# Side-chain changes in a nanobody against a plant ubiquitin-like domain

Target sequence: TIMIYLTLPGSVIPMRVLESDSIESVKLRIQSYRGFVVRNQKLVFGGRELARSNSNMRDYGVSEGNILHLVLKLSDLQ

Starting nanobody (VHH) sequence: EVQLLESGGGEVQPGGSLRLSCAASGFTFSDSVMSWYRQAPGKQREWVSTILIGGQATYAESVKGRFTISRDNAKNTLYLQMSSLRAEDTAVYYCAKEIPINIDGVDGDYAYWGQGTLVTVKP

This is the structural model for those sequences.
């Protein structure tokens, strides 16, 4: 496993993932832990959105200690 | 057994400084993500700062430039250096050991908490 850090306004969440985990699987675990619905989650690494849900962490070059930004869509306000 | 004991709180004038300490035991401190939170009377607990395993620090916007989080892994101690204190900083300050989201998923609390130390900034 590798440790990554999710940043949000008002929080930093450490998370253990496999380099082979898909983006979708990571978002599902975030939903289970914090209740953020997957479709409302945007993960950003290195200034790029991790938009391909079936790609894995390795495909985007995510490795031990990396910081990812978790951006939550304001769908309830739209 | 995870134990966190905060100290260093007290009364201070506006603009003053305090250093909070958190003595940690019962876990491998150097492998842990550590945070400070605070809770003012009648308000929800609020994140203040987090220090990552590699020593990188993050801060709530309200304390940036005034507070510095640090750790001494040899002494198993987390610190918060507070300066330019304001009345709105009055709160009980809590040391926290963050619990990572695991591969297998673990329900429950997000952190282990200390008992807190009171900081009062006089009007």
């Amino acid at each position: 496993t590798i440790m990554i850090y999710l940043t949000l306004p008002g929080s930093v969440i450490p998370m253990r993932v496999l380099e082979s985990d898909s983006i979708e699987s990571v978002k599902l675990r975030i939903q289970s832990y914090r209740g953020f619905v997957v479709r409302n989650q945007k993960l950003v690494f290195g200034g790029r959105e991790l938009a391909r849900s079936n790609s894995n962490m390795r495909d985007y070059g995510v490795s031990e200690g990396n910081i990812l930004h978790l951006v939550l869509k304001l769908s309830d306000l739209q | 057994e995870v134990q966190l004991l905060e100290s260093g709180g007290g009364e201070v004038q506006p603009g003053g400084s305090l250093r909070l300490s958190c003595a940690a035991s019962g876990f491998t401190f150097s492998d842990s993500v550590m945070s400070w939170y605070r809770q003012a009377p009648g308000k929800q607990r609020e994140w203040v700062s987090t220090i990552l395993i590699g020593g990188q620090a993050t801060y709530a916007e309200s304390v940036k430039g005034r507070f510095t989080i640090s750790r001494d892994n040899a002494k198993n101690t987390l610190y918060l250096q507070m300066s330019s204190l304001r009345a709105e900083d009055t709160a009980v300050y809590y040391c926290a050991k963050e619990i990572p989201i695991n591969i297998d998923g673990v329900d429950g609390d997000y952190a282990y908490w200390g008992q807190g130390t009171l900081v009062t900034v006089k009007p």

The target is the ubiquitin-like domain of phosphatidylinositol 4-kinase gamma 4 from Arabidopsis thaliana. All structures and binding outcomes here are computed, not measured. Residues are numbered sequentially along each chain, without an antibody numbering scheme.

The site on the target spans a strand surface, including Met3, Tyr5, Ser11 through Arg16 and Ile67, and a helix carrying Arg29, Ile30, Tyr33 and Arg34. The nanobody meets the strands with Val33 of CDR1, framework Trp47, and Thr50, Leu52 and Thr58 of CDR2. Its CDR3 reaches both strands and helix through Glu98, Pro100, Ile101, Ile103 and Tyr110.

Each design is made from, and compared with, the current lead, which at first is the starting nanobody. Changes are always in the binder.

## Ile101 to Gln

Changing Ile101 to Gln gives a far poorer predicted binder. The isoleucine rests against target Ile13, Met15 and Tyr33, while its backbone hydrogen-bonds to the backbone of target Pro14 and Arg16. The glutamine variant cannot be placed reliably on the target. A polar amide probably suits this nonpolar patch badly, since burying it costs hydrogen bonds to water.

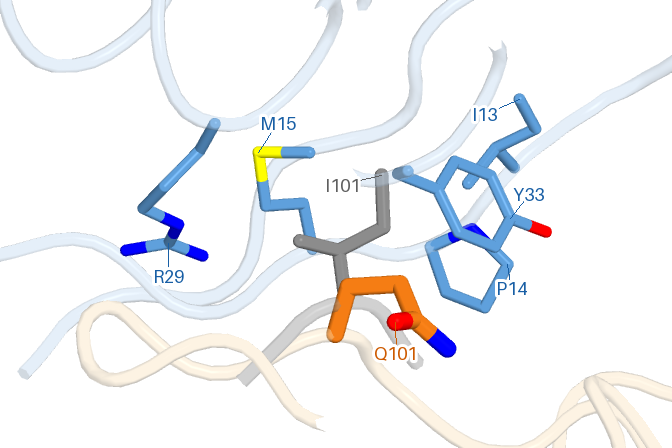
Ile101 to Gln, with the old side chain in gray, the new one in orange, and target residues including Ile13, Met15 and Tyr33 in blue. In every panel, a dashed line is a polar contact in that particular model; the text follows the consensus of the predictions, so the two can differ.

## Ile53 to Met and Tyr110 to Gln

With Ile53 changed to Met and Tyr110 to Gln, the design ranks far worse. In the lead, Ile53 only grazes target Met3 and Tyr5, whereas Tyr110 lies against target Tyr33 and Arg34. No dependable complex emerges, and the effects of the two changes cannot be separated.

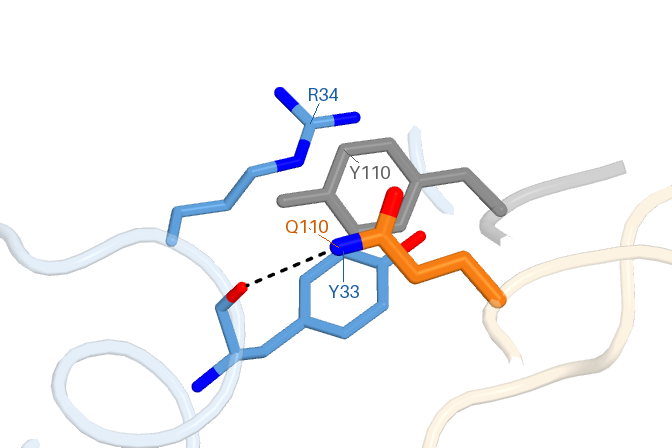
Tyr110 to Gln, beside target Tyr33 and Arg34.

## Ile103 to Trp and Tyr110 to Trp

Replacing both Ile103 and Tyr110 with Trp leaves predicted affinity about the same. Position 103 trades contact with target Thr1, Val17 and Leu18 for contact with target Arg29. Trp110 gives up the tyrosine's packing and just brushes target Arg34. The larger rings bring no net benefit, and the starting nanobody remains the lead.

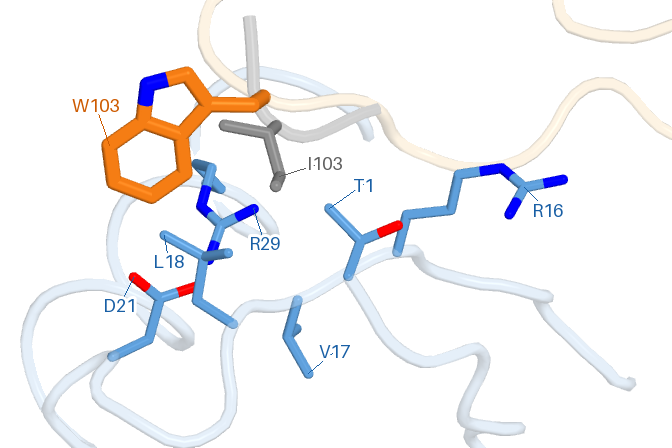
Ile103 to Trp, with target Thr1, Val17, Leu18 and Arg29.

## Ile103 to Tyr and Tyr110 to Arg

Ile103 to Tyr together with Tyr110 to Arg is favored by the calculation. Tyr103 keeps contact with target Val17 and Leu18, and hydrogen-bonds to the target's Leu18 backbone, Asp21 and Arg29. Arg110 leaves the helix for a hydrogen bond to target Ser11, and the backbone of binder Asp104 gains one to target Tyr33. Either change could account for the gain, and both enter the current lead.

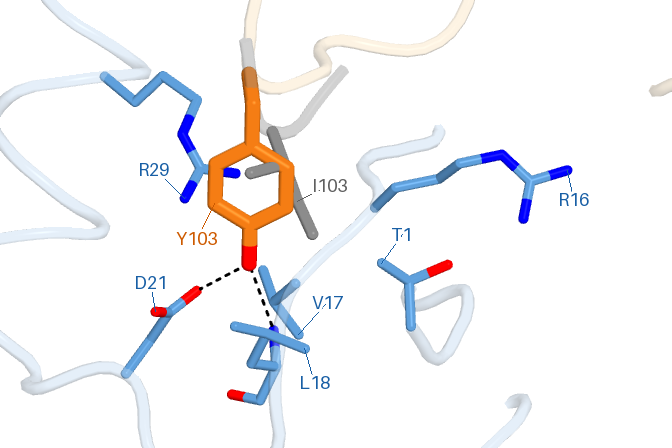
Ile103 to Tyr, with target Val17, Leu18, Asp21 and Arg29.

## Ile101 to Thr and Tyr103 to Arg

Predicted affinity for the design with Ile101 to Thr and Tyr103 to Arg is far lower. The lead's Ile101 reaches from target Ile13 and Met15 across to the helix, and Tyr103 holds its hydrogen bonds nearby. The variant has no trustworthy binding geometry. Threonine may be too small and polar for this position, though the arginine could also contribute.

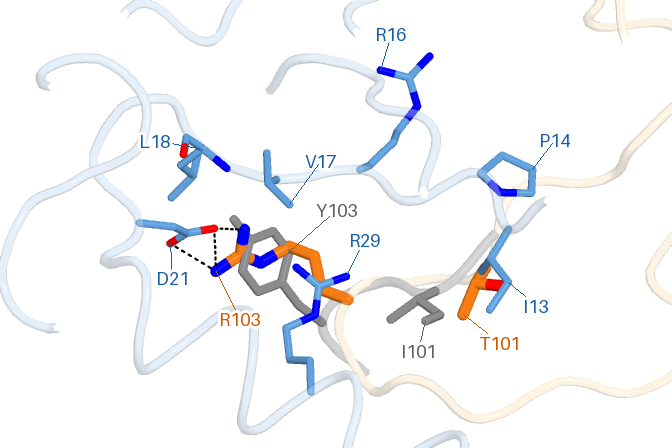
Ile101 to Thr and Tyr103 to Arg, near target Ile13, Leu18, Asp21 and Arg29.

## Tyr103 to Lys and Gly105 to Met

The design carrying Tyr103 to Lys and Gly105 to Met ranks worse. Lys103 only skims target Leu18, Asp21 and Arg29, without the tyrosine's hydrogen bonds. Met105 leans on target Tyr33, but the backbone hydrogen bonds from binder positions 104 and 105 to that residue disappear. A positive charge near target Arg29 may be unwelcome, or the loop may need glycine's flexibility.

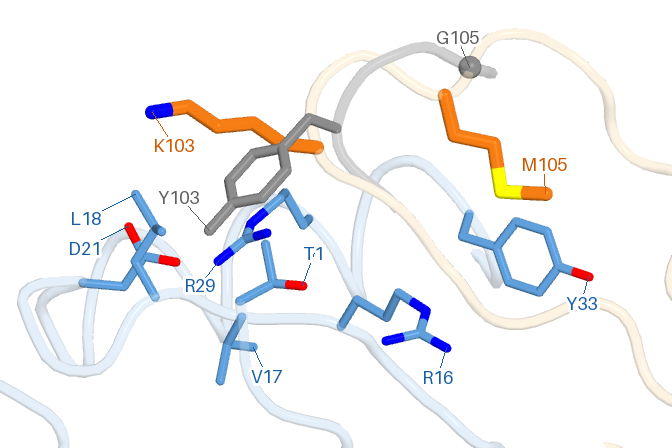
Tyr103 to Lys and Gly105 to Met, with target Leu18, Asp21, Arg29 and Tyr33.

## Leu52 to Lys and Ile99 to Met

Changing Leu52 to Lys and Ile99 to Met is strongly disfavored. Leu52 sits against target Tyr5 and Ile67, while Ile99 hardly reaches target Arg34. The calculation finds no convincing placement for the variant. Putting a charge into the leucine's nonpolar contact is a plausible cause, although that change is not tested alone.

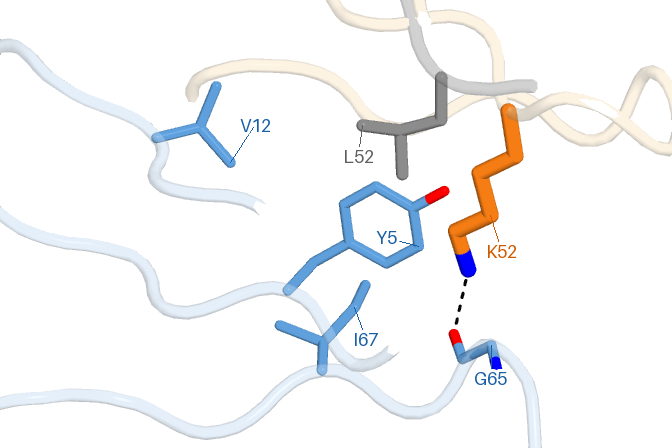
Leu52 to Lys, with target Tyr5, Val12 and Ile67.

## Val33 to Tyr and Ile53 to Arg

Val33 to Tyr combined with Ile53 to Arg makes a far poorer predicted binder. The binder's compact Val33 fits against target Tyr5 and Pro14, with Ile53 at the fringe of the same surface. The new complex is too uncertain to interpret. An aromatic ring may crowd the valine's space, and the added charge could matter too.

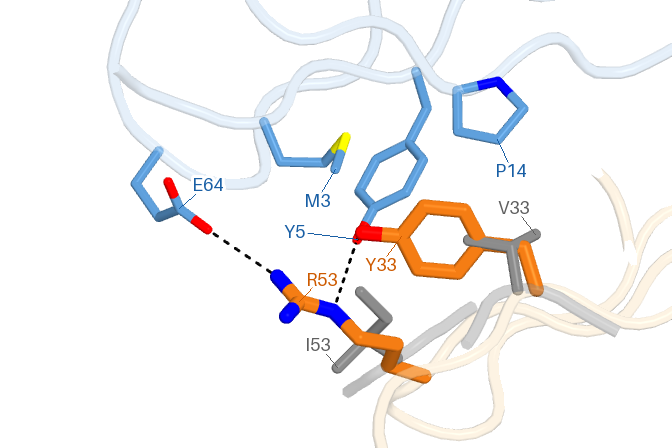
Val33 to Tyr and Ile53 to Arg, with target Met3, Tyr5, Pro14 and Glu64.

## Ile101 to Tyr and Asn102 to Gly

When Ile101 becomes Tyr and Asn102 becomes Gly, the design ranks far worse. Tyr101 preserves the backbone pairing but loses contact with target Ile13 and Arg34. Gly102 lacks the asparagine's hydrogen bonds to target Tyr33. Binder Tyr103, Asp104 and Arg110 also lose hydrogen bonds, although Arg110 now rests on target Tyr33. Such scattered effects suggest that CDR3 as a whole sits differently.

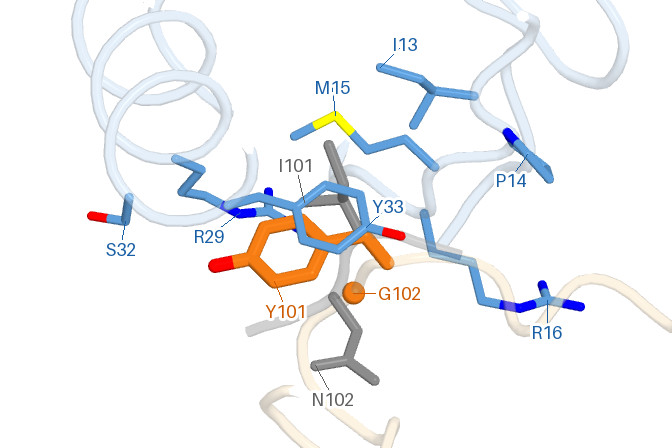
Ile101 to Tyr and Asn102 to Gly, with target Ile13, Pro14, Met15, Arg16 and Tyr33.

## Ile101 to Ser and Arg110 to Tyr

Taking Ile101 to Ser and Arg110 back to Tyr lowers predicted affinity sharply. The changes remove the nonpolar group between the target's strand and helix, along with the arginine that bonds to target Ser11, and no reliable structure results. Since the starting nanobody accommodates Tyr110, the small polar serine is the likelier cause.

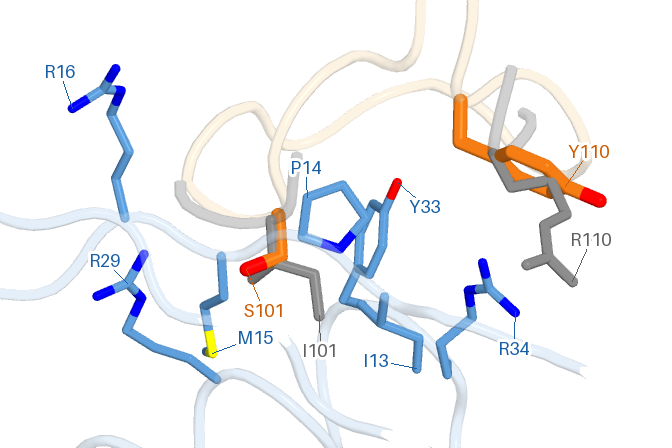
Ile101 to Ser and Arg110 to Tyr, with target Ile13, Met15, Tyr33 and Arg34.

## Asp104 to Val and Asp107 to Trp

Asp104 to Val with Asp107 to Trp yields a poorer predicted binder. Position 104 loses its backbone hydrogen bond to target Tyr33 and makes no lasting contact. Trp107, despite its size, touches that tyrosine less than the aspartate does, and binder Arg110 loses its bond to target Ser11. Added hydrophobic surface does not by itself create packing.

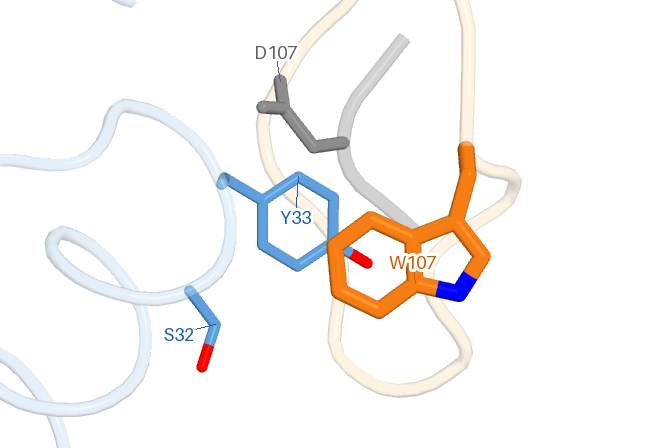
Asp107 to Trp near target Ser32 and Tyr33, with the old binder superimposed on the new pose.

## Thr58 to Val and Tyr103 to Gly

With Thr58 changed to Val and Tyr103 to Gly, the design ranks better and becomes the current lead. Valine replaces threonine's hydroxyl with a methyl, turning a glancing contact with target Val12 into nonpolar packing. Gly103 makes no persistent contact, and the bond from binder Arg110 to target Ser11 is lost.

The tyrosine's hydrogen bonds are therefore dispensable in this design. Better packing at 58 or a freer backbone at 103 may outweigh them, but the paired changes do not show which.

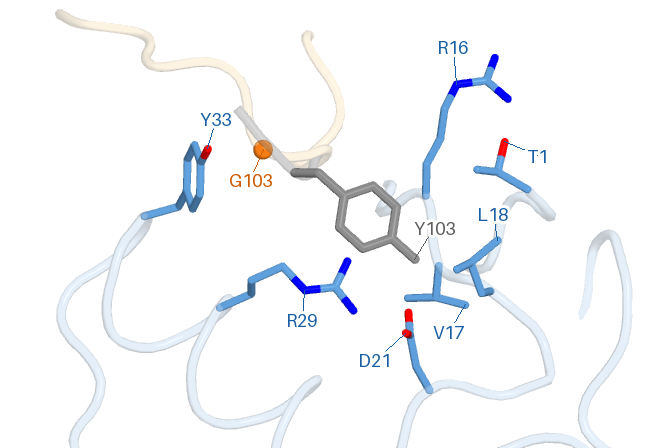
Tyr103 to Gly, with target Val17, Leu18, Asp21 and Arg29.

## Pro100 to Leu and Asn102 to Trp

Pro100 to Leu plus Asn102 to Trp is heavily disfavored by the calculation. Pro100 nestles against target Met3 and Pro14, while Asn102 lightly touches target Arg16 and Tyr33. The variant's position on the target is unresolved. Both changes flank binder Ile101, so losing proline's rigidity or adding bulk could disturb its backbone pairing.

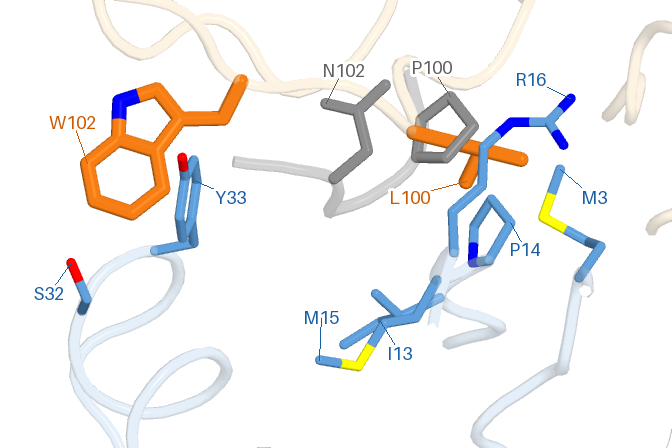
Pro100 to Leu and Asn102 to Trp, with the variant overlaid on the earlier design's pose near target Met3, Pro14, Arg16 and Tyr33.

## Val33 to Leu and Arg110 to Trp

After changing Val33 to Leu and Arg110 to Trp, predicted affinity is far lower. In the lead, Val33 contacts target Tyr5 and Pro14, and Arg110 lies against target Arg34 despite their like charges. No credible complex is obtained. Trp110 appears in an earlier design without net harm, which points tentatively to a tight space around binder position 33.

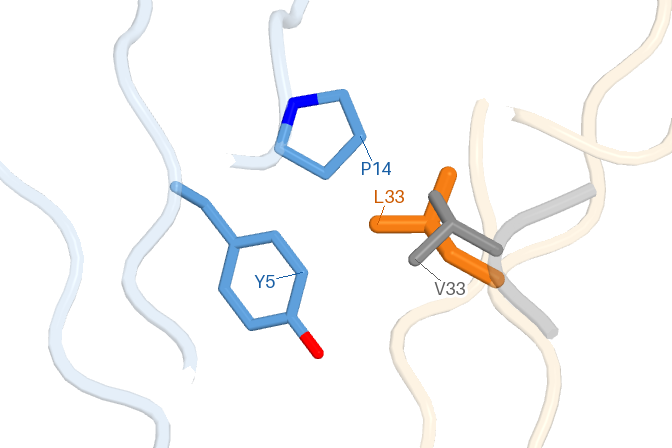
Val33 to Leu, beside target Tyr5 and Pro14.

## Ile101 to Leu and Asn102 to Asp

The design with Ile101 to Leu and Asn102 to Asp ranks far worse. Leucine covers much the same surface as isoleucine, and Asp102 gains a salt bridge to target Arg29 and packing against target Tyr33. However, the backbone hydrogen bond from position 101 to target Arg16 disappears, and binder Pro100 loses contact with target Met3. The seating of the backbone seems to matter more than an added charge pair.

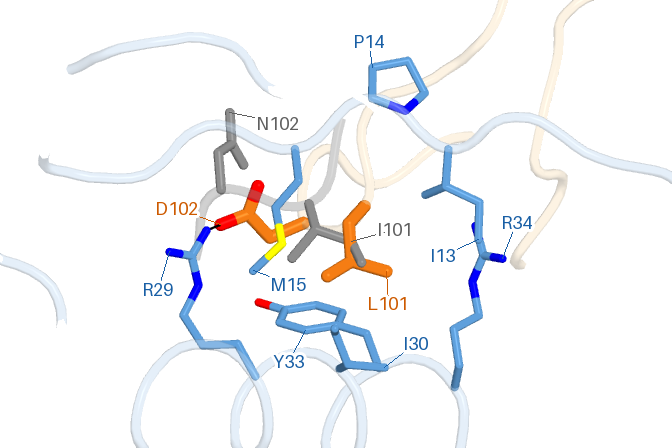
Ile101 to Leu and Asn102 to Asp, with target Pro14, Met15, Arg29 and Tyr33.

## Ile101 to Thr

On its own, Ile101 to Thr produces a far poorer predicted binder. Threonine retains the backbone bonds to target Pro14 and Arg16 and still meets target Met15 and Tyr33, but it loses the packing against target Ile13, Ile30 and Arg34. This single change isolates the side chain, and suggests that backbone pairing needs the support of a well-filled pocket.

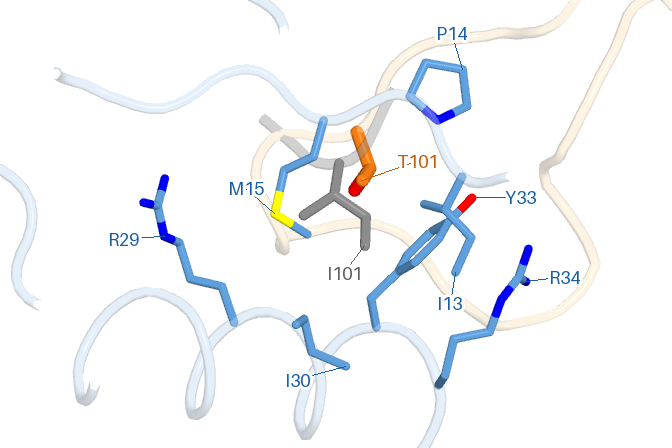
Ile101 to Thr, with target Ile13, Met15, Ile30, Tyr33 and Arg34.

## Ile101 to Thr and Gly105 to Asn

Pairing Ile101 to Thr with Gly105 to Asn ranks worse than the current lead. Thr101 shows the same reduced packing, while Asn105 makes a faint contact with target Ser32 where glycine has no steady partner. The drop is smaller than with threonine alone, but so light a contact does not explain the difference.

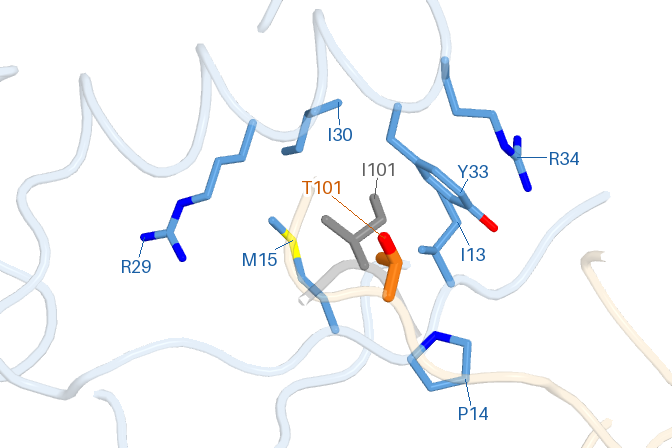
Ile101 to Thr, among target Ile13, Pro14, Met15, Ile30 and Tyr33.

## Glu98 to Leu

Changing Glu98 to Leu raises predicted affinity, and this design becomes the current lead. Both side chains lie against target Pro14, so no new partner accounts for the gain. Leucine probably suits the nonpolar proline ring better, avoiding the cost of partly burying a carboxylate.

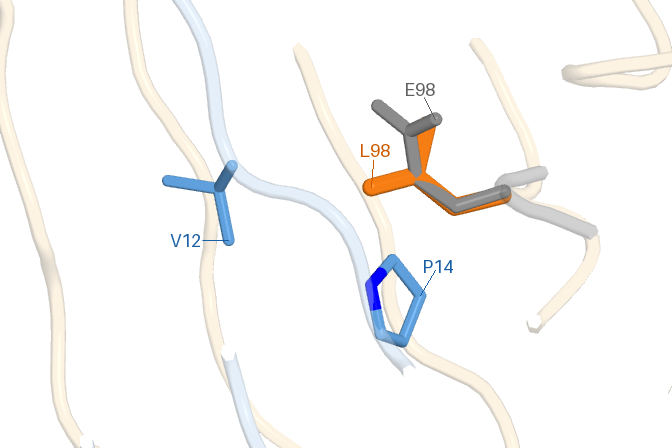
Glu98 to Leu, beside target Val12 and Pro14.

## The resulting nanobody

Best-ranked sequence: EVQLLESGGGEVQPGGSLRLSCAASGFTFSDSVMSWYRQAPGKQREWVSTILIGGQAVYAESVKGRFTISRDNAKNTLYLQMSSLRAEDTAVYYCAKLIPINGDGVDGDRAYWGQGTLVTVKP

This design carries Thr58 to Val, Glu98 to Leu, Ile103 to Gly and Tyr110 to Arg. It ranks far better than the starting nanobody, and its interface is predicted with confidence.

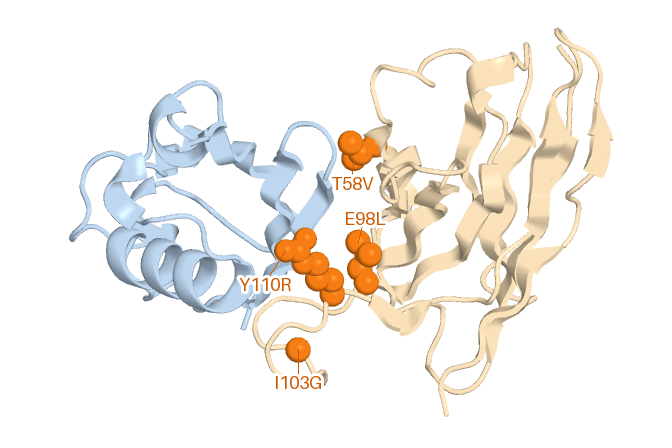
The whole final complex, with the target in pale blue, the binder in pale orange, and side chains that differ from the start as orange spheres.

## What this target wants from a binder

The predictions favor a CDR3 that pairs its backbone with target Pro14 and Arg16 and sets isoleucine at position 101 among target Ile13, Met15, Ile30, Tyr33 and Arg34. Gln and Thr are each strongly disfavored there, and designs containing Ser, Tyr or Leu alongside another change also rank far worse.

Around this anchor, the predictions favor nonpolar cover for the strands. Binder Val33, Leu98 and Pro100 gather around target Pro14, and binder Leu52 meets target Tyr5 and Ile67. Binder Trp47 and Val58, together with Thr50, cover target Val12. Of the retained changes, only Glu98 to Leu is shown to help on its own.

Binder positions 103 and 110 appear more tolerant. Leads carry Ile, Tyr or Gly at 103 and Tyr or Arg at 110, even with that arginine close to target Arg34.

The predictions argue against replacing binder Ile101. More tentatively, because the evidence comes from paired changes, they argue against enlarging binder Val33, putting a charge at 52, or altering Pro100 and Asn102. Extra hydrogen bonds and salt bridges are a poor guide to rank here, so the favored approach is to preserve the backbone pairing and fit nonpolar side chains closely around it.